# Reading a binding site through its tryptophan

One tryptophan anchors this site. It is large, flat and mostly nonpolar, and the binder's second and third helices and the loop between them all meet it. The target is a guanylate kinase-like domain-containing protein from a Parcubacteria group bacterium; the binder is a 63-residue minibinder. The structures and the binding outcomes alike are calculated, and nothing here was tested in the laboratory.

Target sequence: MTISGASGTGKSAIIRAQLNWASHLASLVLSTTMRLPRVKEPDMWGEYEYISMTEFELLESQDAFLWVMNVAGNKYGTKKSVLDEILQRDRKKIGLMILAPHTLSALKEYAPGQVYSFYILSPEESELKRRMVARGDSPETVESRIAERREWDEWALQNESIIDEYLVNNESILKPAARVLATIIDLSKRD

Starting binder sequence: MLGEKLYKKYLKGESSNARAVILEYMDLVIERNPGKNRDDLTEEEEDVLLQFIEFYEKEQAKK

A model of the two together, with the target as the first chain:
């Protein structure tokens, strides 16, 4: 099970809810980065496995990642060994992953019939701007994040064959979180 | 309690539709606390949800 969406759409909050409500059915699966953990606003529950640049480059040279993405000088990837472990076990728990939407095709090819993908559509631009201004983001940061949101949402809507379910977080995170929970329960029954 | 209400609705022939019960419960929770976007359940609200999940799983194990 994967959750994708632009920054600020509630991916982390939805994942946290599943770990609180259904930790016996689902577990977090981490991607890997050589980015330093954020000091000012650290990841609340560890979104990534953090490794050194030297370790990342070694793994990359060994073809250990299913995908590698470079964002602002930092590399990110998902280890094949991590995927193989969650896919090859007796499947007692569903793996929850946060992924960029552009990597979903590679994942579905790697694990056909074993990926259920959610995409969280961004709220209306006025609400996004309000949230960003309220947290003190500069006008340049706001405009940059709005542009990123447009790119991601447009790609996701053009690639409906890759997205299994679209979610919206306009009112409360509890609504999309409940949809994810219901799907976890349904998938856990199928064996 | 709300957990028992969800369970009784499930028993009345809605057992194959746990999704609908969960979604209706979340709508109820949101309606009881209008005017604020919510990110978390209270402990009591969470206990209701967990009781339903536990009961649902026990019922499925009998089938």
């Amino acid at each position: 099970m994967t959750i994708s969406g632009a920054s600020g759409t509630g991916k982390s909050a939805i994942i946290r809810a599943q770990l609180n409500w259904a930790s016996h059915l689902a577990s977090l699966v981490l991607s890997t980065t050589m980015r330093l953990p954020r000091v000012k606003e650290p990841d609340m529950w560890g979104e990534y496995e953090y490794i050194s640049m030297t370790e990342f480059e070694l793994l990359e040279s060994q073809d250990a990642f299913l995908w590698v993405m470079n964002v602002a000088g930092n590399k990110y990837g998902t280890k094949k060994s991590v995927l193989d472990e969650i896919l090859q076990r007796d499947r007692k728990k569903i793996g929850l992953m946060i992924l960029a939407p552009h990597t979903l095709s590679a994942l579905k090819e790697y694990a056909p019939g074993q990926v259920y993908s959610f995409y969280i559509l961004s709220p209306e631009e006025s609400e996004l701007k309000r949230r960003m201004v309220a947290r003190g983001d500069s006008p340049e940061t706001v405009e940059s994040r709005i542009a990123e949101r447009r790119e991601w949402d447009e790609w996701a809507l053009q690639n409906e064959s890759i997205i299994d379910e679209y979610l919206v977080n306009n009112e409360s995170i509890l609504k999309p979180a409940a949809r994810v929970l219901a799907t976890i329960i349904d998938l856990s029954k199928r064996d | 309690m709300l957990g028992e209400k969800l369970y009784k609705k499930y028993l009345k022939g809605e057992s194959s539709n746990a999704r609908a019960v969960i979604l209706e419960y979340m709508d109820l929770v949101i309606e009881r606390n209008p005017g604020k976007n919510r990110d978390d359940l209270t402990e009591e609200e969470e206990d209701v949800l967990l009781q339903f999940i536990e009961f649902y799983e026990k019922e499925q194990a009998k089938k």

The tryptophan is W21 of the target. Around it lie nonpolar residues (L174, A178, L181, A182, I185) and a more polar rim (H24, K175, R179, T183, K189). In the starting design, binder residues M26, L41, E46, L49 and L50 all touch W21. Each round below mutates the best design so far.

## Around W21

Problem, round 1: On the binder, M to Q at position 26 (helix 2) and L to A at position 50 (helix 3). What happens to binding?

Solution: The double mutant is predicted to bind much worse, so the starting design stands. M26 had packed on the target's W21 and A178, and L50 on W21. The model cannot place the mutant reliably, so its new contacts are unknown. A likely reason is that both mutations give up nonpolar surface beside W21.

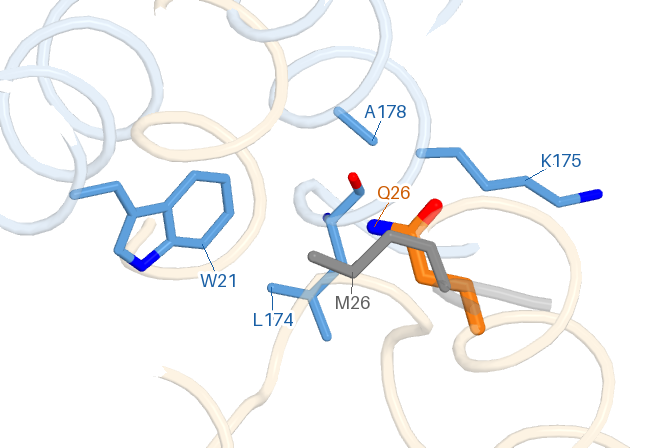
Close-up of M26Q laid onto the earlier design's pose, with the old side chain gray, the new one orange, and target residues W21, L174, K175 and A178 blue. In every panel, a dashed line is a polar contact in that particular model; the discussion ignores those that don't recur across predictions.

Problem, round 2: I to A at position 22 (helix 2) and Y to F at position 56 (helix 3). Does the binder tolerate the pair?

Solution: No; it is predicted to bind far worse, and the starting design is kept. I22 had packed on A178, L181 and A182 of the target, while Y56 packed on I185 and hydrogen-bonded to K189. No trustworthy placement emerges for the mutant. Alanine probably leaves too little bulk at 22, though the pair cannot be separated here.

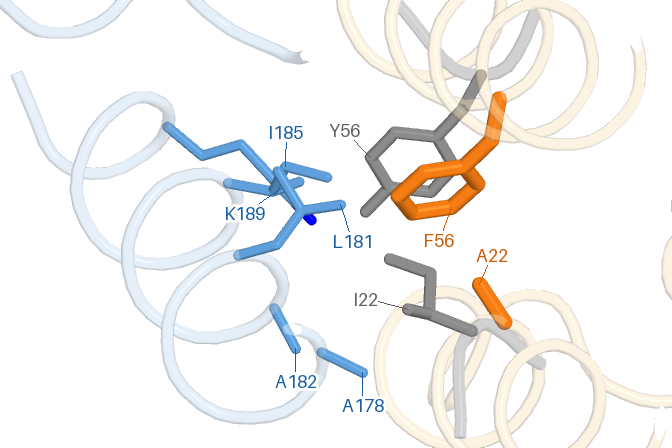
Close-up of Y56F and I22A laid onto the earlier design's pose, with target residues A178, L181, A182, I185 and K189.

Problem, round 3: L to Y at position 41 (loop) and E to D at position 57 (helix 3). Better or worse?

Solution: Much worse, by prediction, and neither mutation is carried forward. L41 had packed on the target's W21 and L174; E57 had packed on H24 and hydrogen-bonded to it. The mutant's pose is too uncertain to show what replaced them. Aspartate is shorter than glutamate, so it may fall short of H24; the tyrosine's share is unknown.

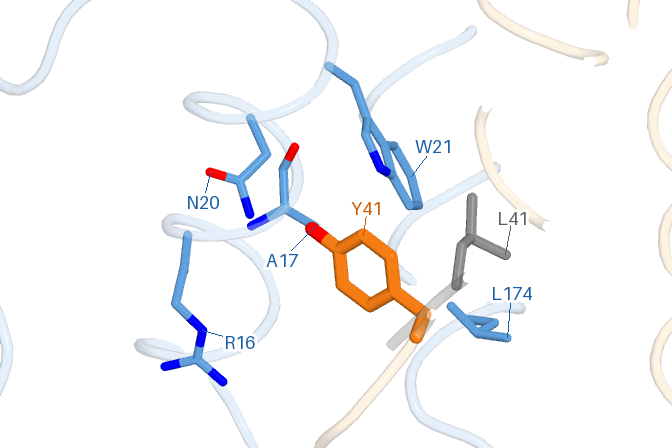
Close-up of L41Y laid onto the earlier design's pose, with target residues R16, A17, N20, W21 and L174.

Problem, round 4: M to F at position 26 and L to F at position 50, both facing W21. What do two phenylalanines do?

Solution: This pair is predicted to bind better and becomes the best design so far. F26 now packs on L174 and L181 as well as on W21 and A178, while F50 still packs on W21. Elsewhere, E46 gains a hydrogen bond to N20, but D27 loses its salt bridge with K175. The broad nonpolar rings plausibly suit W21, though the two mutations came together.

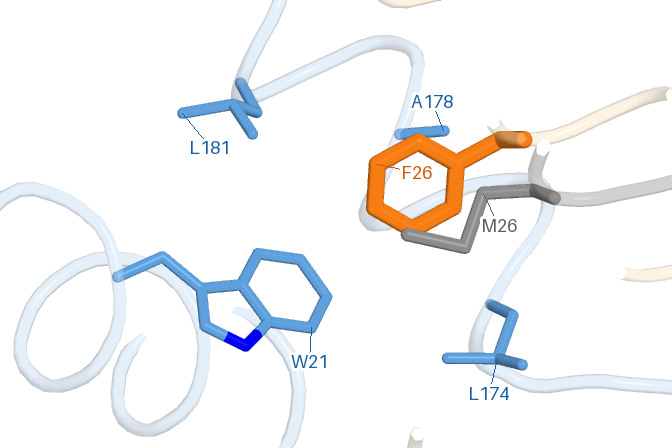
Close-up of M26F, with target residues W21, L174, A178 and L181.

## The loop and the polar rim

Problem, round 5: R to S at position 38 (loop), L to Y at position 49 and E to Y at position 57 (both helix 3). How does the trio fare?

Solution: It is predicted to bind far worse, and the round 4 design remains the best so far. R38 had packed on the target's L174, with its backbone hydrogen-bonded to S172 and I173. L49 had packed on W21 and L181, and E57 on H24 and L25. None of the replacements can be placed confidently. Serine's small size may cost packing on L174, but any of the three could be to blame.

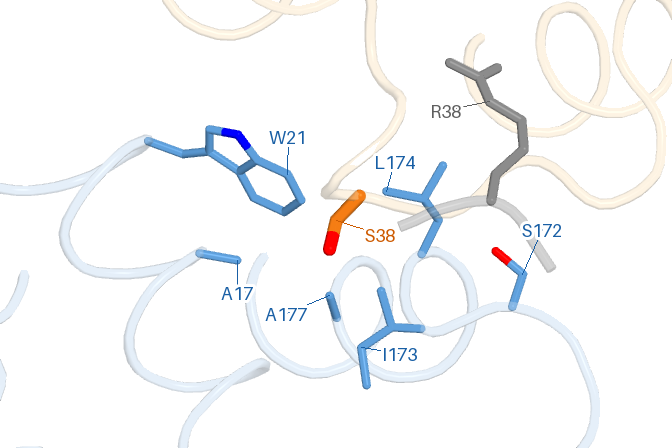
Close-up of R38S laid onto the earlier design's pose, with target residues A17, W21, S172, I173, L174 and A177.

Problem, round 6: A to R at position 18 and I to D at position 30, both in helix 2. What do two charged residues do here?

Solution: The mutant is predicted to bind much worse and is dropped. A18 had only a marginal contact with the target's I185, whereas I30 packed on L174 and K175. The new arrangement is unresolved. Aspartate's charge is probably a poor match for nonpolar L174, even with K175 close by.

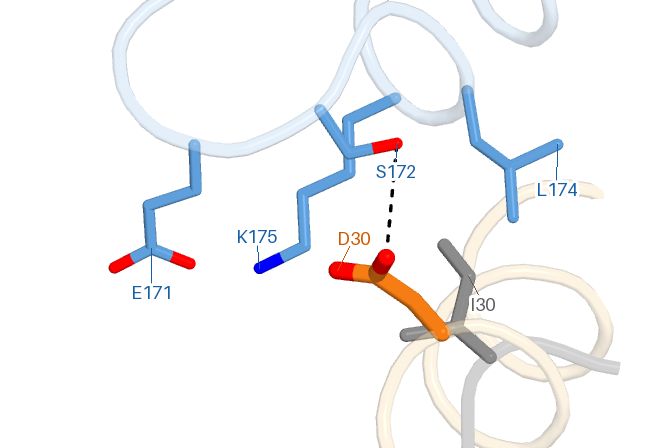
Close-up of I30D, with target residues E171, S172, L174 and K175.

Problem, round 7: R to G at position 19 (helix 2), L to Y at position 41 (loop) and E to D at position 46 (helix 3). Can the interface absorb all three?

Solution: Apparently not: binding is predicted to be far worse, and the best design so far is unchanged. R19 had packed on the target's A182 and hydrogen-bonded to T183, despite lying near the like-charged R179. L41 had packed on W21 and L174, and E46 had hydrogen-bonded to N20 and W21. The mutant has no dependable pose. Glycine, lacking a side chain, cannot replace R19's bond to T183, which may be part of the loss.

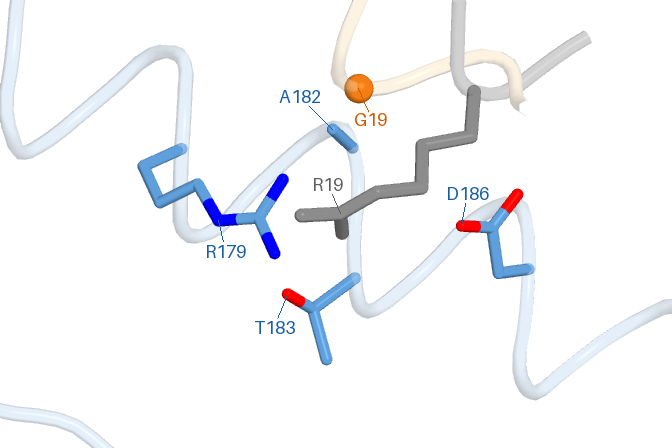
Close-up of R19G, with target residues R179, A182, T183 and D186.

Problem, round 8: In helix 3, E to K at positions 46 and 57, and Y to F at position 56. What follows?

Solution: The triple mutant is predicted to bind worse, though this time the pose is readable. K46 loses the hydrogen bonds to N20 and W21 and has only a slight contact with W21. F56 loses its hydrogen bonds to S188 and the backbone of I185, but packs on I185, S188 and K189. K57 still packs on H24 and L25. F50 also loses its packing on W21. The reversed charge at 46 is a plausible contributor, not a proven one. The round 4 design is retained.

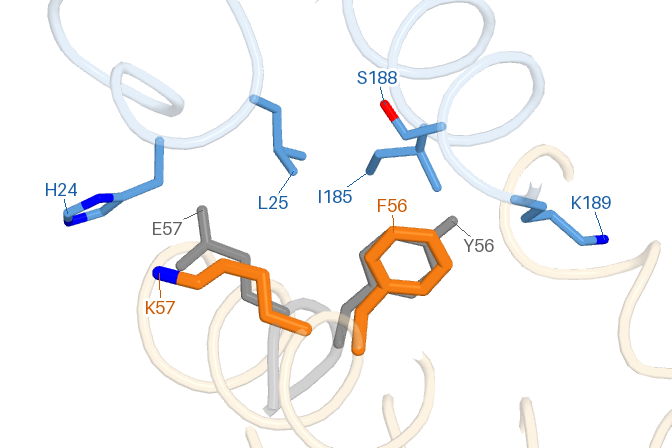
Close-up of Y56F and E57K, with target residues H24, L25, I185, S188 and K189.

Problem, round 9: R to M at position 19 (helix 2), N to L at position 37 (loop) and Y to F at position 56 (helix 3). Does more nonpolar character help?

Solution: Not in this combination, which is predicted to bind much worse and is set aside. R19 had hydrogen-bonded to the target's T183, N37 had packed on E171, and Y56 had packed on L25 and I185 while bonding to S188 and the backbone of I185. What the mutant does instead cannot be read. Methionine is a poor hydrogen-bonding partner for T183, which may matter.

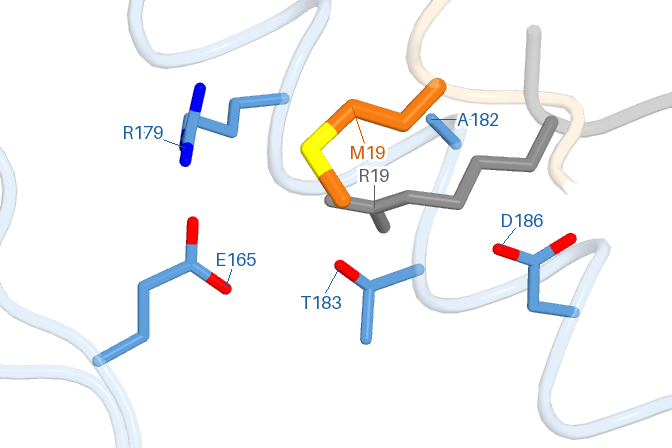
Close-up of R19M, with target residues E165, R179, A182, T183 and D186.

Problem, round 10: R to E at position 19 and F to M at position 26 (helix 2), with F to A at position 50 (helix 3). What is the effect?

Solution: Binding is predicted to be far worse, leaving the best design so far in place. F26 had packed on W21, L174, A178 and L181 of the target, and F50 on W21. E19 would remove the like-charge pairing with R179, yet that does not rescue the design. No firm placement is available. Losing both aromatic rings near W21 is a reasonable suspect.

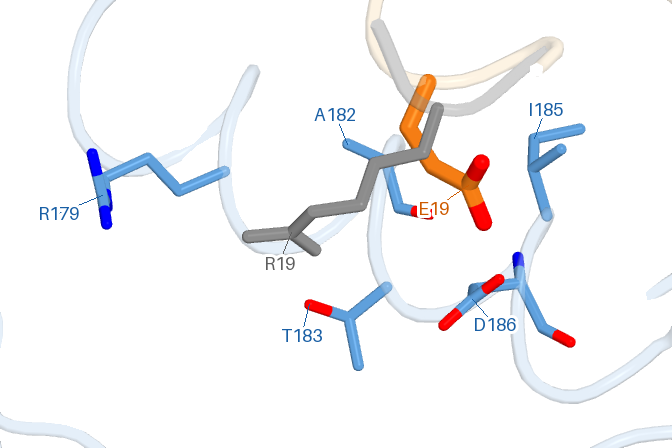
Close-up of R19E laid onto the earlier design's pose, with target residues R179, A182, T183, I185 and D186.

## The nonpolar floor and the K189 edge

Problem, round 11: R to L at position 38 (loop), Y to F at position 56 and Q to E at position 60 (both helix 3). Which way does binding move?

Solution: It is predicted to bind better, and all three mutations are carried forward. L38 packs on A13, I14, A17, W21, I173, L174 and A177, in place of R38's backbone hydrogen bonds and its packing on L174. F56 keeps L25 and I185 and adds packing on S188 and K189, without the tyrosine's hydrogen bonds. E60 keeps a side-chain bond to the backbone of R190 and packs on K189. Nonpolar leucine likely suits its nonpolar neighbors, but the gain belongs to the set.

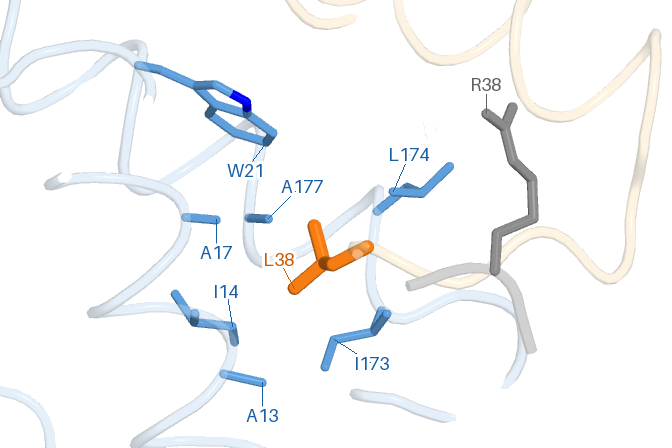
Close-up of R38L with the old binder laid onto the new pose, showing target residues A13, I14, A17, W21, I173, L174 and A177.

Problem, round 12: Three mutations in helix 2: A to R at position 18, I to W at position 22 and F to I at position 26. Does the helix still fit?

Solution: The prediction is much worse binding, so the round 11 design stays. A18 had packed on the target's I185; I22 on A178, L181, A182 and I185; F26 on W21, L174 and A178. The mutant's contacts remain undetermined. Large side chains at 18 and 22 may crowd this face.

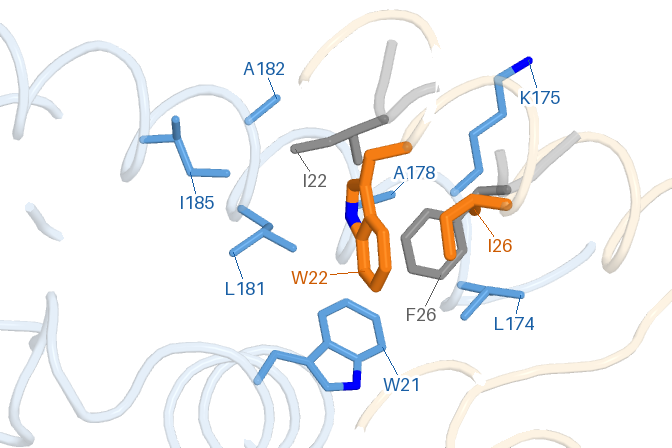
Close-up of I22W and F26I, with target residues W21, L174, K175, A178, L181, A182 and I185.

Problem, round 13: Y to F at position 10 (helix 1) and A to V at position 18 (helix 2). How much can two modest mutations matter?

Solution: A great deal, it seems: the pair is predicted to bind far worse and is rejected. Y10 had packed on the target's K189 and hydrogen-bonded to it, while F10 makes no lasting contact. V18 still packs on I185, as A18 did. Phenylalanine lacks the hydroxyl, which probably explains the lost bond. These contacts alone do not account for so large a drop.

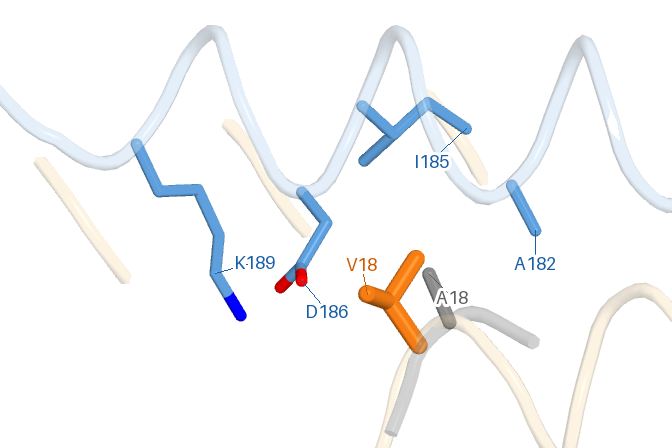
Close-up of A18V, with target residues A182, I185, D186 and K189.

Problem, round 14: F to Y at position 26 and I to V at position 30, both in helix 2. Are these close relatives interchangeable?

Solution: Together, no; they are predicted to bind much worse, and the round 11 design holds its place. F26 had packed on W21, L174 and A178 of the target, and I30 on S172, L174 and K175. The model gives no reliable view of the replacements. Tyrosine's added hydroxyl may sit poorly among nonpolar neighbors.

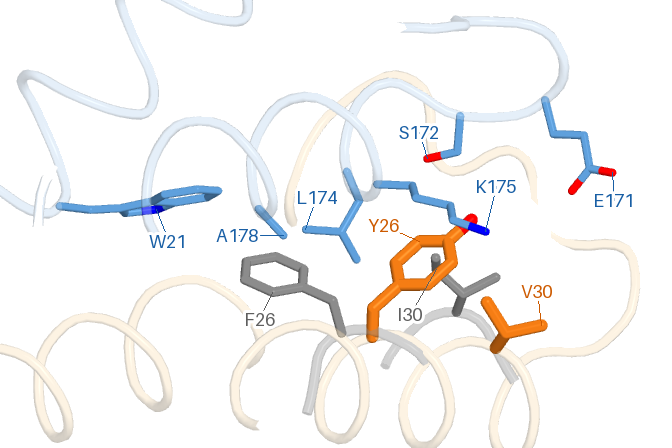
Close-up of F26Y and I30V, with target residues W21, E171, S172, L174, K175 and A178.

Problem, round 15: R to H at position 19 and I to L at position 30 (helix 2), plus F to L at position 55 (helix 3). Better or worse?

Solution: Better, by prediction, and the trio joins the best design so far. H19 gives up R19's salt bridge with E165, but packs on A182 and T183 and hydrogen-bonds to T183 and D186. L30 keeps the packing on S172, L174 and K175. Position 55 has no steady target contact before or after. Histidine's polar ring plausibly suits T183 and D186, though no mutation was tested alone.

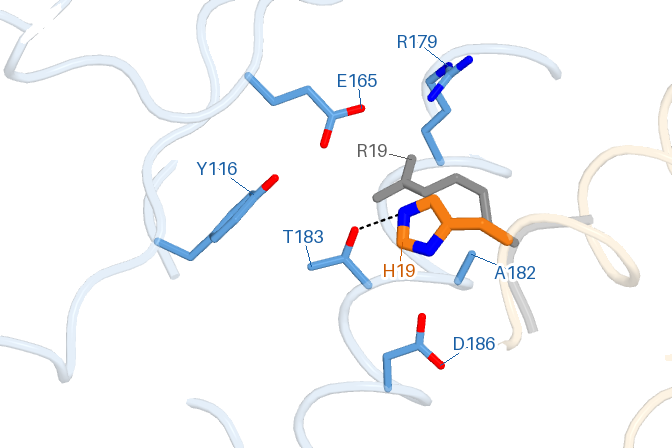
Close-up of R19H, with target residues Y116, E165, R179, A182, T183 and D186.

Problem, round 16: L to A at position 41 (loop), F to V at position 50 and E to D at position 57 (both helix 3). What does shortening three side chains do?

Solution: The mutant is predicted to bind far worse and is not adopted. L41 had packed on the target's W21 and L174, F50 on N20 and W21, and E57 on H24 and L25, with a hydrogen bond to H24. Its own pose is unsettled. Smaller side chains probably cover less of the target, but the shares cannot be divided.

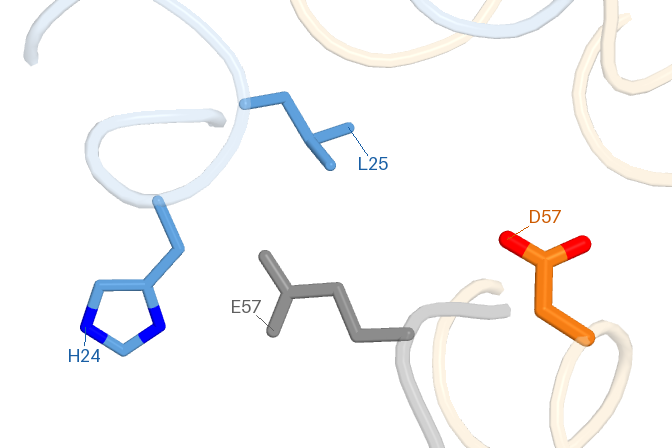
Close-up of E57D laid onto the earlier design's pose, with target residues H24 and L25.

The best design overall is the one from round 15, predicted to bind far better than the starting design.

Final binder sequence: MLGEKLYKKYLKGESSNAHAVILEYFDLVLERNPGKNLDDLTEEEEDVLFQFIELFEKEEAKK

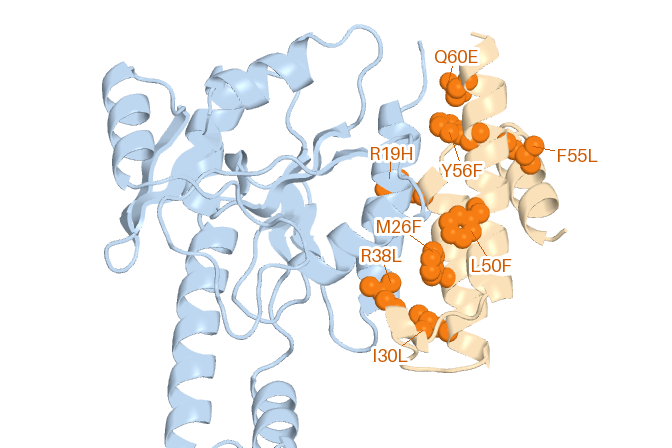
The whole final complex, with the target pale blue, the binder pale orange, and the side chains that differ from the start shown as orange spheres.

## What this target wants from a binder

The predictions favor broad nonpolar side chains around W21: phenylalanine at binder positions 26 and 50, and leucine at 41. Polar or smaller replacements at 26 and 50, and both tyrosine and alanine at 41, appear only in losing combinations. In the loop, leucine at 38 reaches a wide nonpolar patch, whereas serine was in a losing set.

Along helix 2, isoleucine at 22 and leucine or isoleucine at 30 match nonpolar neighbors. Alanine at 18 seems best left small, since arginine and valine there both came with losses. Histidine at 19 serves T183 and D186; glycine, methionine and glutamate all sat in losing sets.

At the polar rim, glutamate is favored at 46 for N20 and W21, and at 57 for H24. Tyrosine at 10 and glutamate at 60 serve the K189 and R190 edge. Position 56 accepts phenylalanine in the best design, so its hydroxyl is not essential there.

Avoid charge against the nonpolar floor and lost bulk beside W21. Hold these lessons loosely: every round combined mutations, so single effects remain inferences.